Designing a minibinder against a Trichlorobacter nucleotidyltransferase domain-containing protein

This site posed a problem of mixed chemistry: exposed hydrophobic side chains lay among basic residues, beside an acidic loop. A binder had to cover the greasy parts while giving nearby charged and polar groups suitable partners. All structures and changes in binding described here came from computation, not measurement.

Target sequence: MVTQEIRDIVIRLVDAVSTKGVHVDKALLYGSFATGKQTVDSDLDIAIISSDFGRDRFNEGKMLMQLAWRIDARLHPVPVSADSYKNDTWVPLIHEIREHGVEVA

Starting binder, 70 residues: SREREKTIRKLERLLRRARRYKRKVRIHGDAEAEFSVRVIIGVMLDMLAAATDPELKRILRRRIEAALSQ

This is the structural model for those sequences.
């Protein structure tokens, strides 16, 4: 069960990303917080799905991480293009977020 | 200062994350972990370049160099 605190943190991240001009299609929590196995040292793993991602994943990733740490130091966001989310179901990250991800925004 | 301490704590969390993901790369050949390591290093280098406080710059440089040598 994802807490309201976690939902609020993710919503703040999505708002920050949107303010940068990136259209967020959805945000999915995965990893230990999605499975309830989190510890005090666990990252908040968030996949940000966007049709605006895919052109330069390295710089997209840096932008997400820099926005995230201004909000909560636990956030670990990764960029996922909408096309990859839809079509690359064989890729381990995509499989995990589709099978076990919790949609938060 | 408070801002310096906050920056150092963020760096330390990034370093712990990088170490964890480097292990995943080494053990499993995990492409997403490799991507995350590259991004984390990029963010830390951007932090170093943006820092204007000389003591903070020295701390960031030392910590990042140590991490890259592993």
């Amino acid at each position: 069960m994802v807490t309201q605190e976690i939902r609020d943190i993710v919503i703040r991240l999505v708002d920050a990303v949107s303010t940068k001009g990136v259209h967020v299609d959805k945000a999915l929590l995965y990893g230990s917080f999605a499975t309830g196995k989190q510890t005090v040292d666990s990252d908040l793993d968030i996949a940000i799905i966007s049709s605006d991602f895919g052109r330069d994943r390295f710089n997209e990733g840096k932008m997400l991480m820099q926005l995230a740490w201004r909000i909560d130091a636990r956030l670990h966001p990764v960029p996922v293009s909408a096309d990859s989310y839809k079509n690359d179901t064989w890729v381990p990250l995509i499989h995990e977020i589709r099978e076990h991800g919790v949609e938060v925004a | 200062s408070r801002e310096r301490e906050k920056t150092i704590r963020k760096l330390e969390r990034l370093l712990r994350r990088a170490r964890r993901y480097k292990r995943k790369v080494r053990i499993h050949g995990d492409a997403e972990a490799e991507f995350s390591v590259r991004v984390i290093i990029g963010v830390m280098l951007d932090m170093l370049a943006a820092a204007t406080d000389p003591e903070l710059k020295r701390i960031l440089r030392r910590r990042i160099e140590a991490a890259l040598s592993q």

The binder's first helix lay along target W69, A73, D43 and H76. Its second crossed the target helix bearing R57, F58, K62 and M65. Each variant was built on the best design so far, and its swaps were carried forward only if it ranked higher.

1. Once K10F and R17T were made in the first helix, predicted binding was roughly preserved. Binder F10 lay against target W69, as the lysine had. Binder T17 gave up arginine's salt bridge to target D43 and hydrogen bond to the L75 backbone, and touched W69 instead. Packing around the tryptophan may have offset the lost polar bonds.

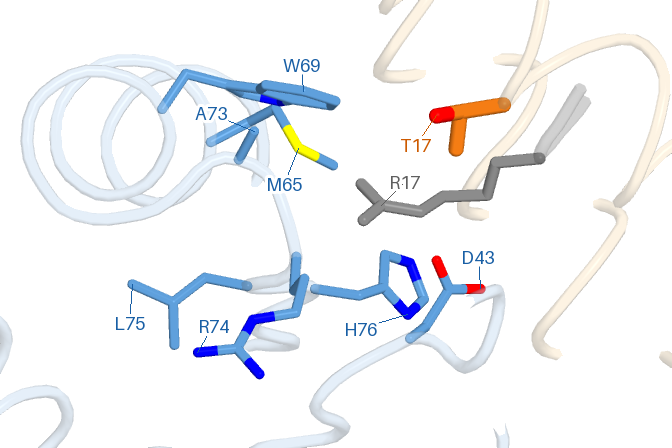
R17T near target D43, W69 and L75, with the old side chain gray, the new one orange and target residues blue. Here and below, any dashes link polar atoms that lie close in one sampled model; the text goes by what most predictions agree on, which may be fewer bonds.

2. V39I and D46E, in the second helix, made the binder bind far worse in the prediction. Binder I39 added target F58 to its contacts, and E46 kept the salt bridge to target K62 while reaching Q66. However, binder I40 lost target M65, and binder V43 lost K62 and Q66. The larger side chains may have propped the helix away from the surface.

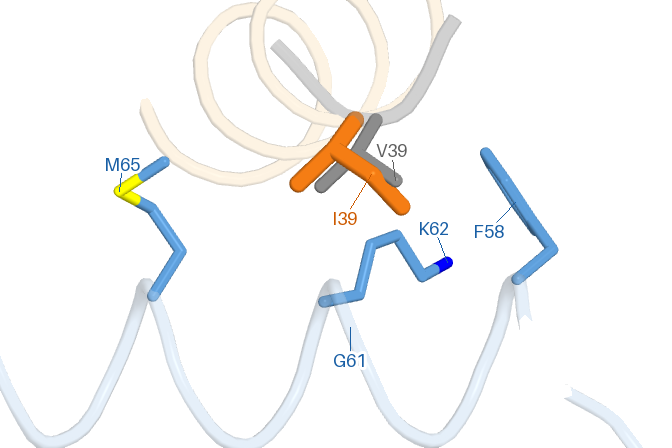
V39I beside target F58, G61, K62 and M65.

3. Relative to the starting design, Y21Q with F35Y was predicted to bind better, and became the best design so far. Binder Q21 only grazed target H76, to which the tyrosine had hydrogen-bonded. Binder Y35 kept phenylalanine's packing against target R57 and P79 and added a hydrogen bond to the R57 backbone. A hydroxyl on an already seated ring is a plausible benefit, although neither swap was tested alone.

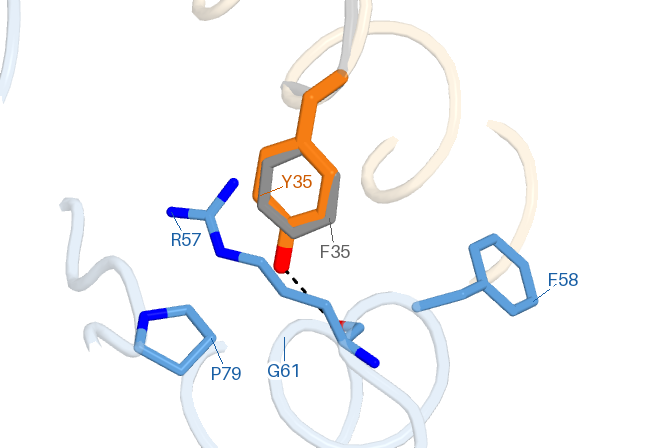
F35Y among target R57, F58, G61 and P79.

4. For the variant with I27V, D30S and A66I, predicted affinity stayed about level. These positions, in the first helix, the following loop and the third helix, had no lasting target contact before or after. A hydrogen bond from binder R13 to the target A73 backbone disappeared without evident cost.

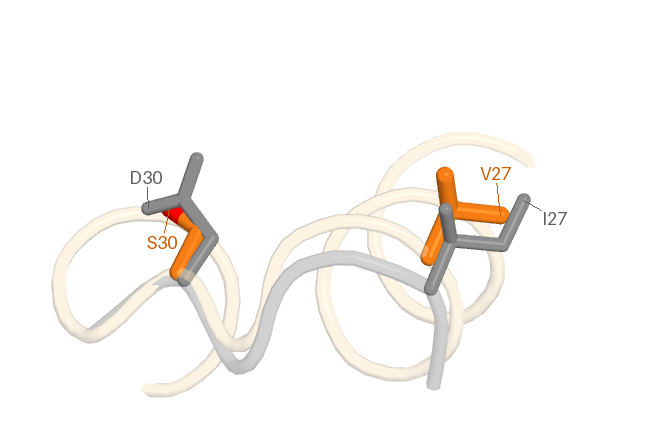
I27V and D30S, with no target residue close enough to draw.

5. Y35E and S36T, when placed in the best design so far, shifted predicted binding sharply for the worse. Binder E35 hydrogen-bonded to the target F58 backbone but lost the ring's packing against R57 and P79. Binder T36 only brushed target M65 and H76, losing serine's hydrogen bond to the latter. Glutamate is probably a poor replacement for a broad aromatic face here.

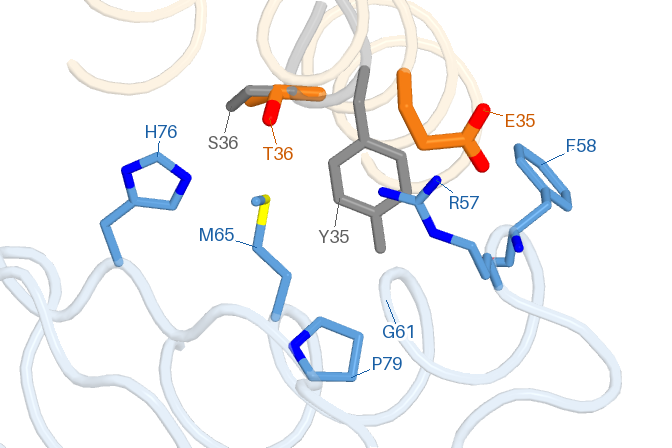
Y35E and S36T near target R57, F58, M65, H76 and P79.

6. When the binder took on M47L and A66I, the result was essentially no change in predicted binding. Binder L47, in the second helix, gained contact with target W69, while I66 stayed out of the interface. Binder K10 gained a hydrogen bond to the target backbone and R13 lost one, so the small changes may have cancelled.

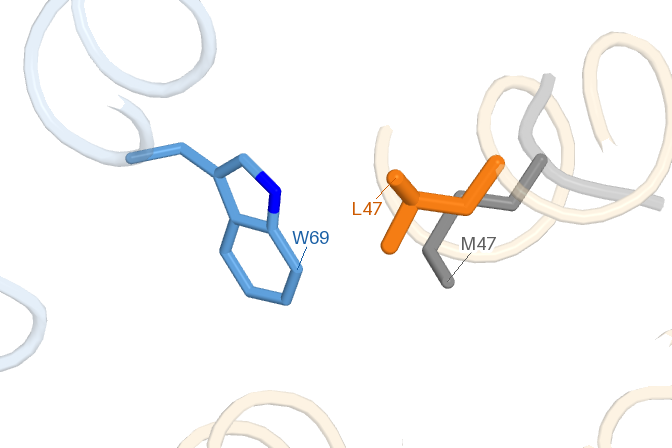
M47L beside target W69.

7. Once R17G and D46S were made, the modelled interaction was severely undermined. Binder R17 had paired with target D43, leaned on H76 and hydrogen-bonded to the backbone of A73, R74 and L75. Glycine, which also tends to destabilize helices, replaced none of this. Binder S46 reduced the salt bridge with target K62 to a hydrogen bond, so both helices lost a charge pair.

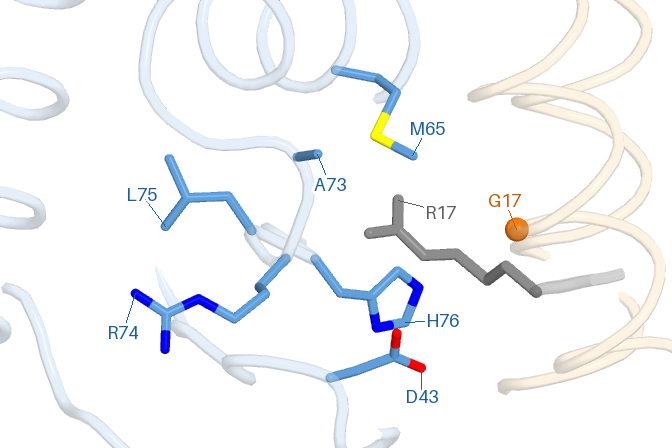
R17G near target D43, A73, R74, L75 and H76.

8. K10R and R13E made the binder bind worse, according to the prediction. Binder R10 still rested on target W69. Binder E13 touched target A73 but lost its backbone hydrogen bond and the contact with R74, while binder R17 left target D43 for the D72 backbone. Glutamate cannot donate a hydrogen bond to a carbonyl, and its charge may have disturbed the neighboring arginine.

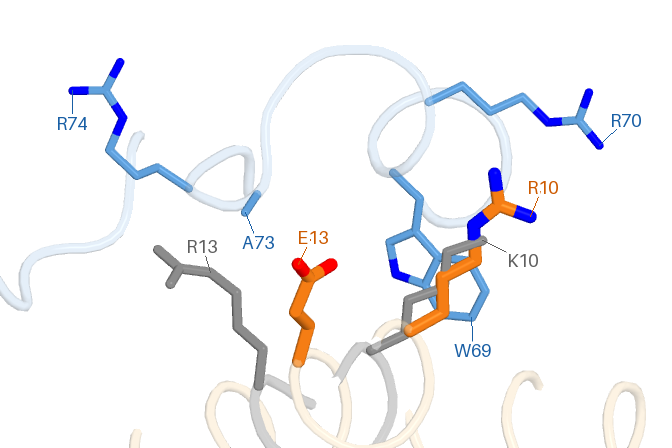
R13E and K10R near target W69, R70, A73 and R74.

9. Relative to the best design so far, E32R with D46Y was expected to bind far worse. No reliable bound arrangement emerged, so new contacts could not be read. Binder E32 and D46 had formed salt bridges with target R57 and K62 at opposite ends of the second helix. Removing both acids, and offering arginine to an arginine, likely spoiled the charge match.

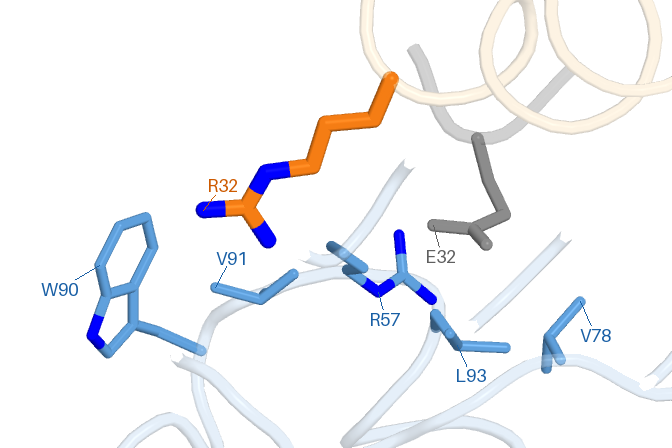
E32R near target R57, V78 and L93, with the variant laid onto the earlier design's pose.

10. For the K10E and R13G variant, predicted affinity fell steeply, and its placement on the target was uncertain. Binder K10 had lain against target W69, and binder R13 had engaged A73 and R74. Losing two positive charges near the acidic loop, while putting glycine into a helix, could explain the fall.

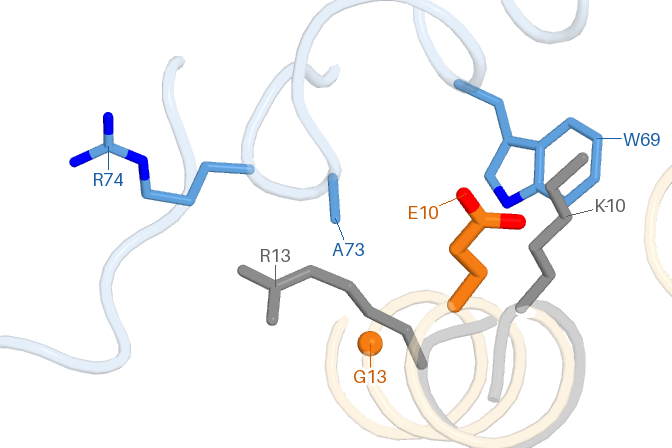
R13G and K10E near target W69, A73 and R74.

11. R20A and E32R shifted predicted binding very unfavorably, again leaving no trustworthy model of the complex. The swaps removed the side chains that had linked binder position 20 to target D43 and binder position 32 to target R57. E32R had now appeared in two large losses, which suggested repulsion by R57, though a second salt bridge was removed each time.

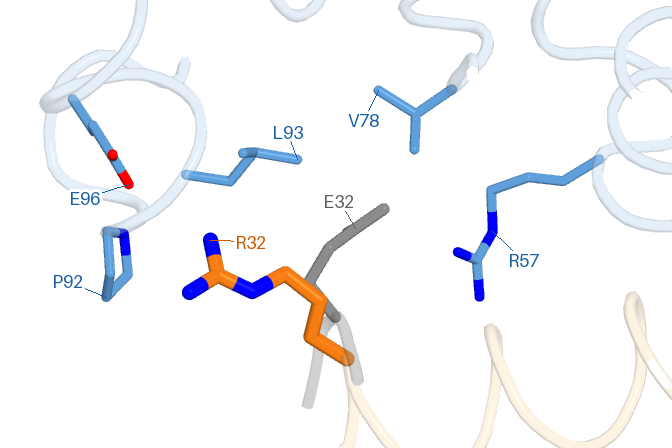
E32R near target R57, V78, L93 and E96.

12. When the binder took on K10Q and R13E, the result was a predicted loss of binding. Binder Q10 maintained contact with target W69, and binder Q21 gained a hydrogen bond to target D43. As in variant 8, however, E13 retained only target A73, and binder R17 lost D43 and H76. The same pattern with different residues at position 10 pointed toward R13E as the likelier cause.

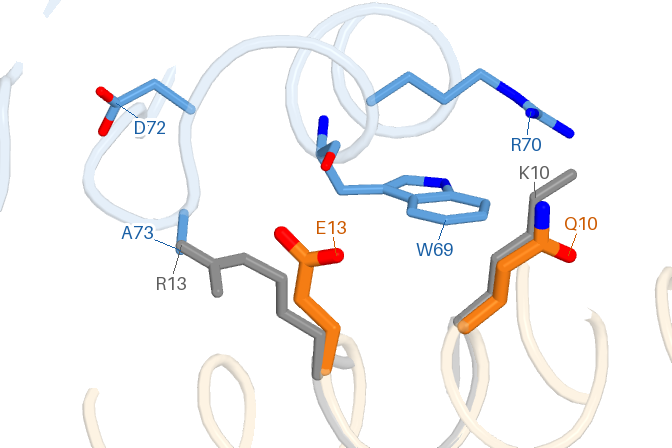
R13E and K10Q near target W69, D72 and A73, with the old binder laid onto the new pose.

13. Once E32W and Y35E were made, the computed interaction was weakened. Binder W32 exchanged the salt bridge to target R57 for packing against R57, V78, V80 and L93. Binder E35 again turned to target F58 and lost R57 and P79. The decline was milder than in variant 5, perhaps because tryptophan suited this hydrophobic patch, but that variant also differed at position 36.

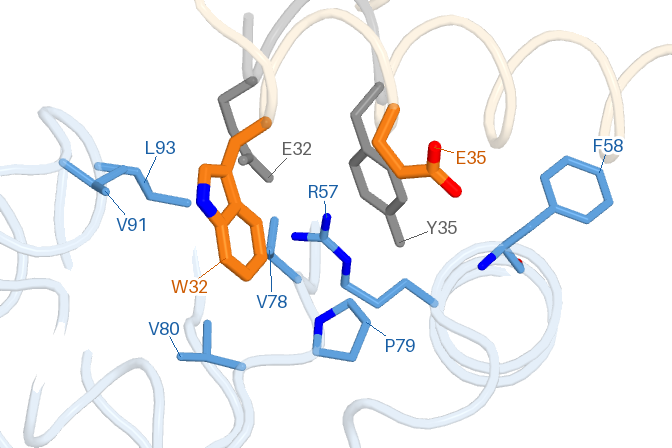
E32W and Y35E among target R57, F58, V78, P79, V80 and L93.

14. R9M and R17H made the binder a worse predicted partner. Binder position 9 stayed clear of the target. Binder H17 still touched target D43 and H76 but formed neither the salt bridge nor the backbone hydrogen bonds, and binder R13 lost contacts too. Histidine, shorter and mostly neutral, apparently supplied neither arginine's polar bonds nor the W69 contact seen with threonine in variant 1.

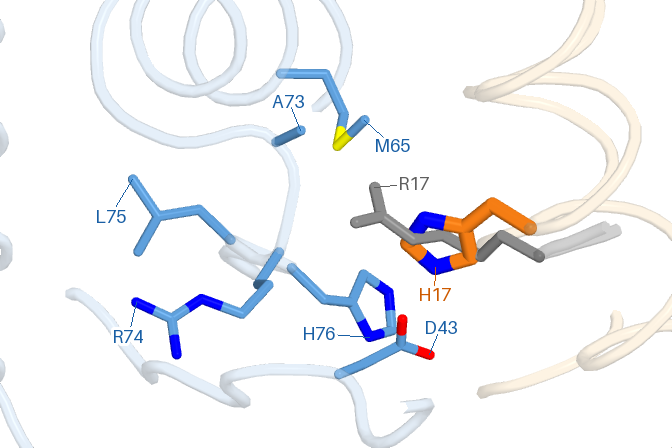
R17H near target D43, A73, L75 and H76.

15. Relative to the best design so far, I27V with L45E and A66I was predicted to bind about the same. The swaps fell one in each helix, and none of these positions held a steady contact with the target. The interface changed only in that binder D46 sat more closely against target K62.

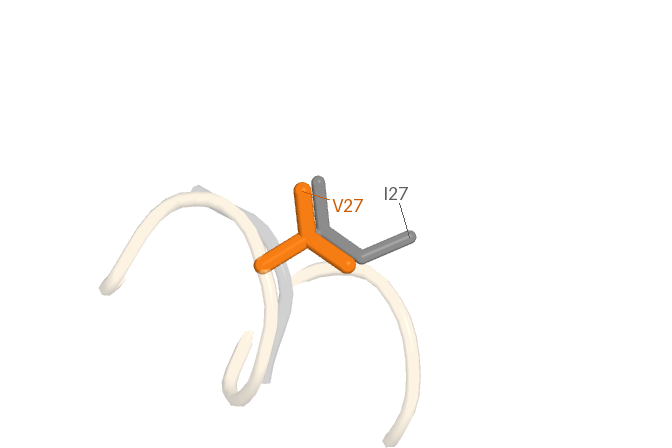
I27V, with no target residue near enough to be shown.

16. For the H28D and S36T variant, predicted affinity rose, making it the best design so far. Binder position 28, in the first helix, stayed off the target. Binder T36 nestled against target H76, where serine had made a hydrogen bond. Its extra methyl group may have improved the fit, now with Y35 beside it, unlike in variant 5. An indirect effect of D28 was also possible.

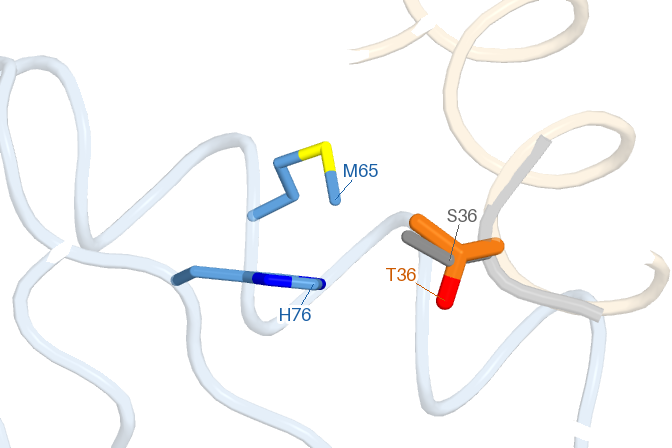
S36T beside target M65 and H76.

17. T36N, R38S and V39L shifted predicted binding strongly for the worse. Binder N36 only skimmed target H76 and V78, although S38 still touched target F58 and L39 kept valine's partners. Binder Y35, I40 and V43 lost target P79, M65 and K62, respectively. As in variant 2, a larger residue at position 39 accompanied looser packing nearby, suggesting limited room over target G61.

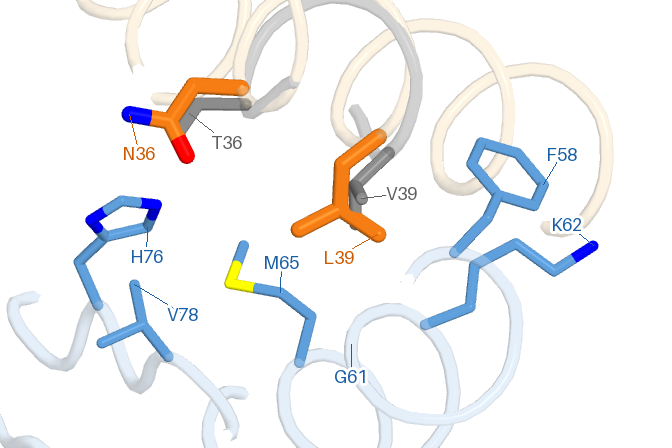
V39L and T36N near target G61, K62, M65, H76 and V78.

18. When the binder took on R17N and D46M, the result was a large loss of predicted binding. Binder N17 scarcely reached target D43 and lost H76 and the L75 backbone. Binder M46 lay against target K62 and Q66 but could not replace aspartate's salt bridge and hydrogen bond. As in variant 7, two charge pairs vanished together, so their shares could not be separated.

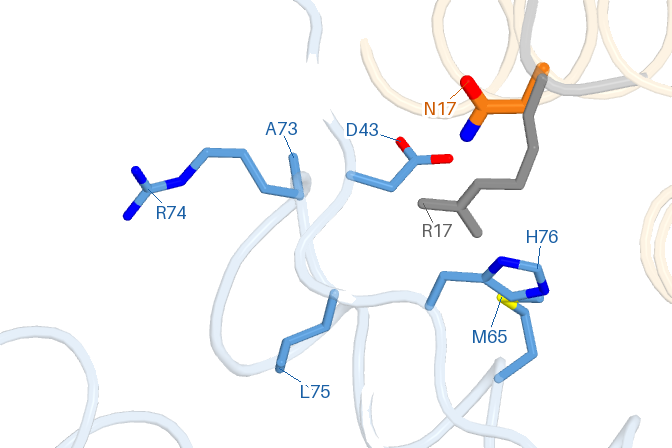
R17N near target D43, L75 and H76.

19. Once M44A, L45E and R63I were made, the predicted interaction was strengthened, and the swaps were kept. None of these second- and third-helix positions contacted the target directly. Elsewhere, binder K10 gained target A73, binder L11 reached target W69, and binder R13 hydrogen-bonded to the target V40 backbone. The helices may have settled differently, but the contacts did not reveal why.

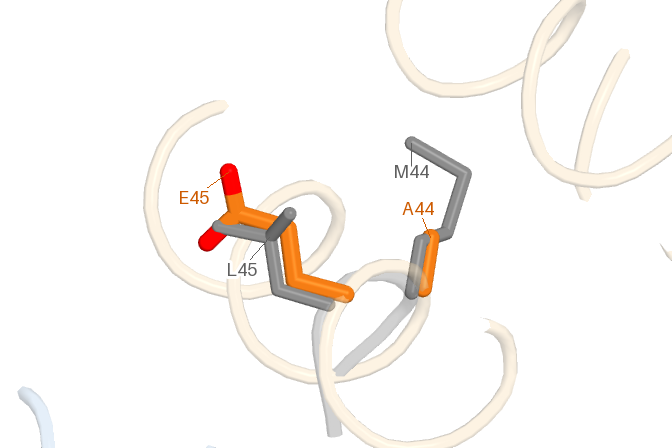
M44A and L45E, with no target residue within drawing range.

Variant 19 was the best design overall, carrying Y21Q, H28D, F35Y, S36T, M44A, L45E and R63I. It was predicted to bind far better than the start, with a confidently modelled interface.

Final binder: SREREKTIRKLERLLRRARRQKRKVRIDGDAEAEYTVRVIIGVAEDMLAAATDPELKRILRRIIEAALSQ

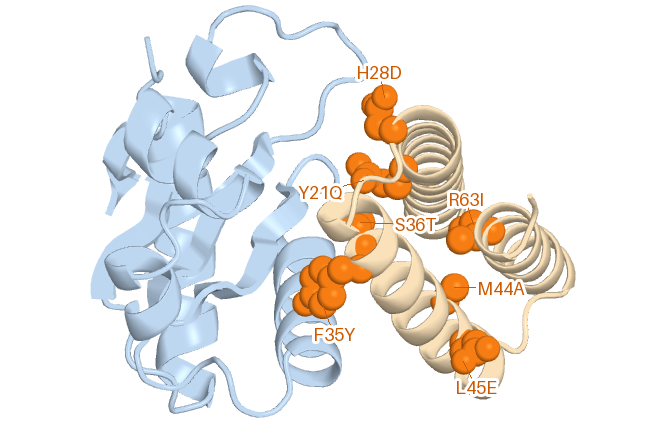
The final complex, with the target pale blue, the binder pale orange and side chains that differ from the start as orange spheres.

Although swaps were always tested in groups, the predictions favored a consistent pattern. On the binder's first helix, they favored arginines at positions 13, 17 and 20, facing target D43, with R13 and R17 also bonding to the nearby backbone. R17 was replaced without loss only by threonine alongside K10F. Target W69 was covered by binder K10, L11, L14 and M47, and position 10 appeared the more flexible in its chemistry.

On the second helix, the predictions favored acids at binder positions 32 and 46, opposite target R57 and K62. Between them belonged tyrosine at 35 against target R57 and P79, threonine at 36 against target H76, and a compact valine at 39, with binder I40 and V43 helping to cover target M65. They argued against glutamate at 13 or 35, glycine at 13 or 17, arginine at 32, extra bulk at 39, and replacing the aspartate at 46.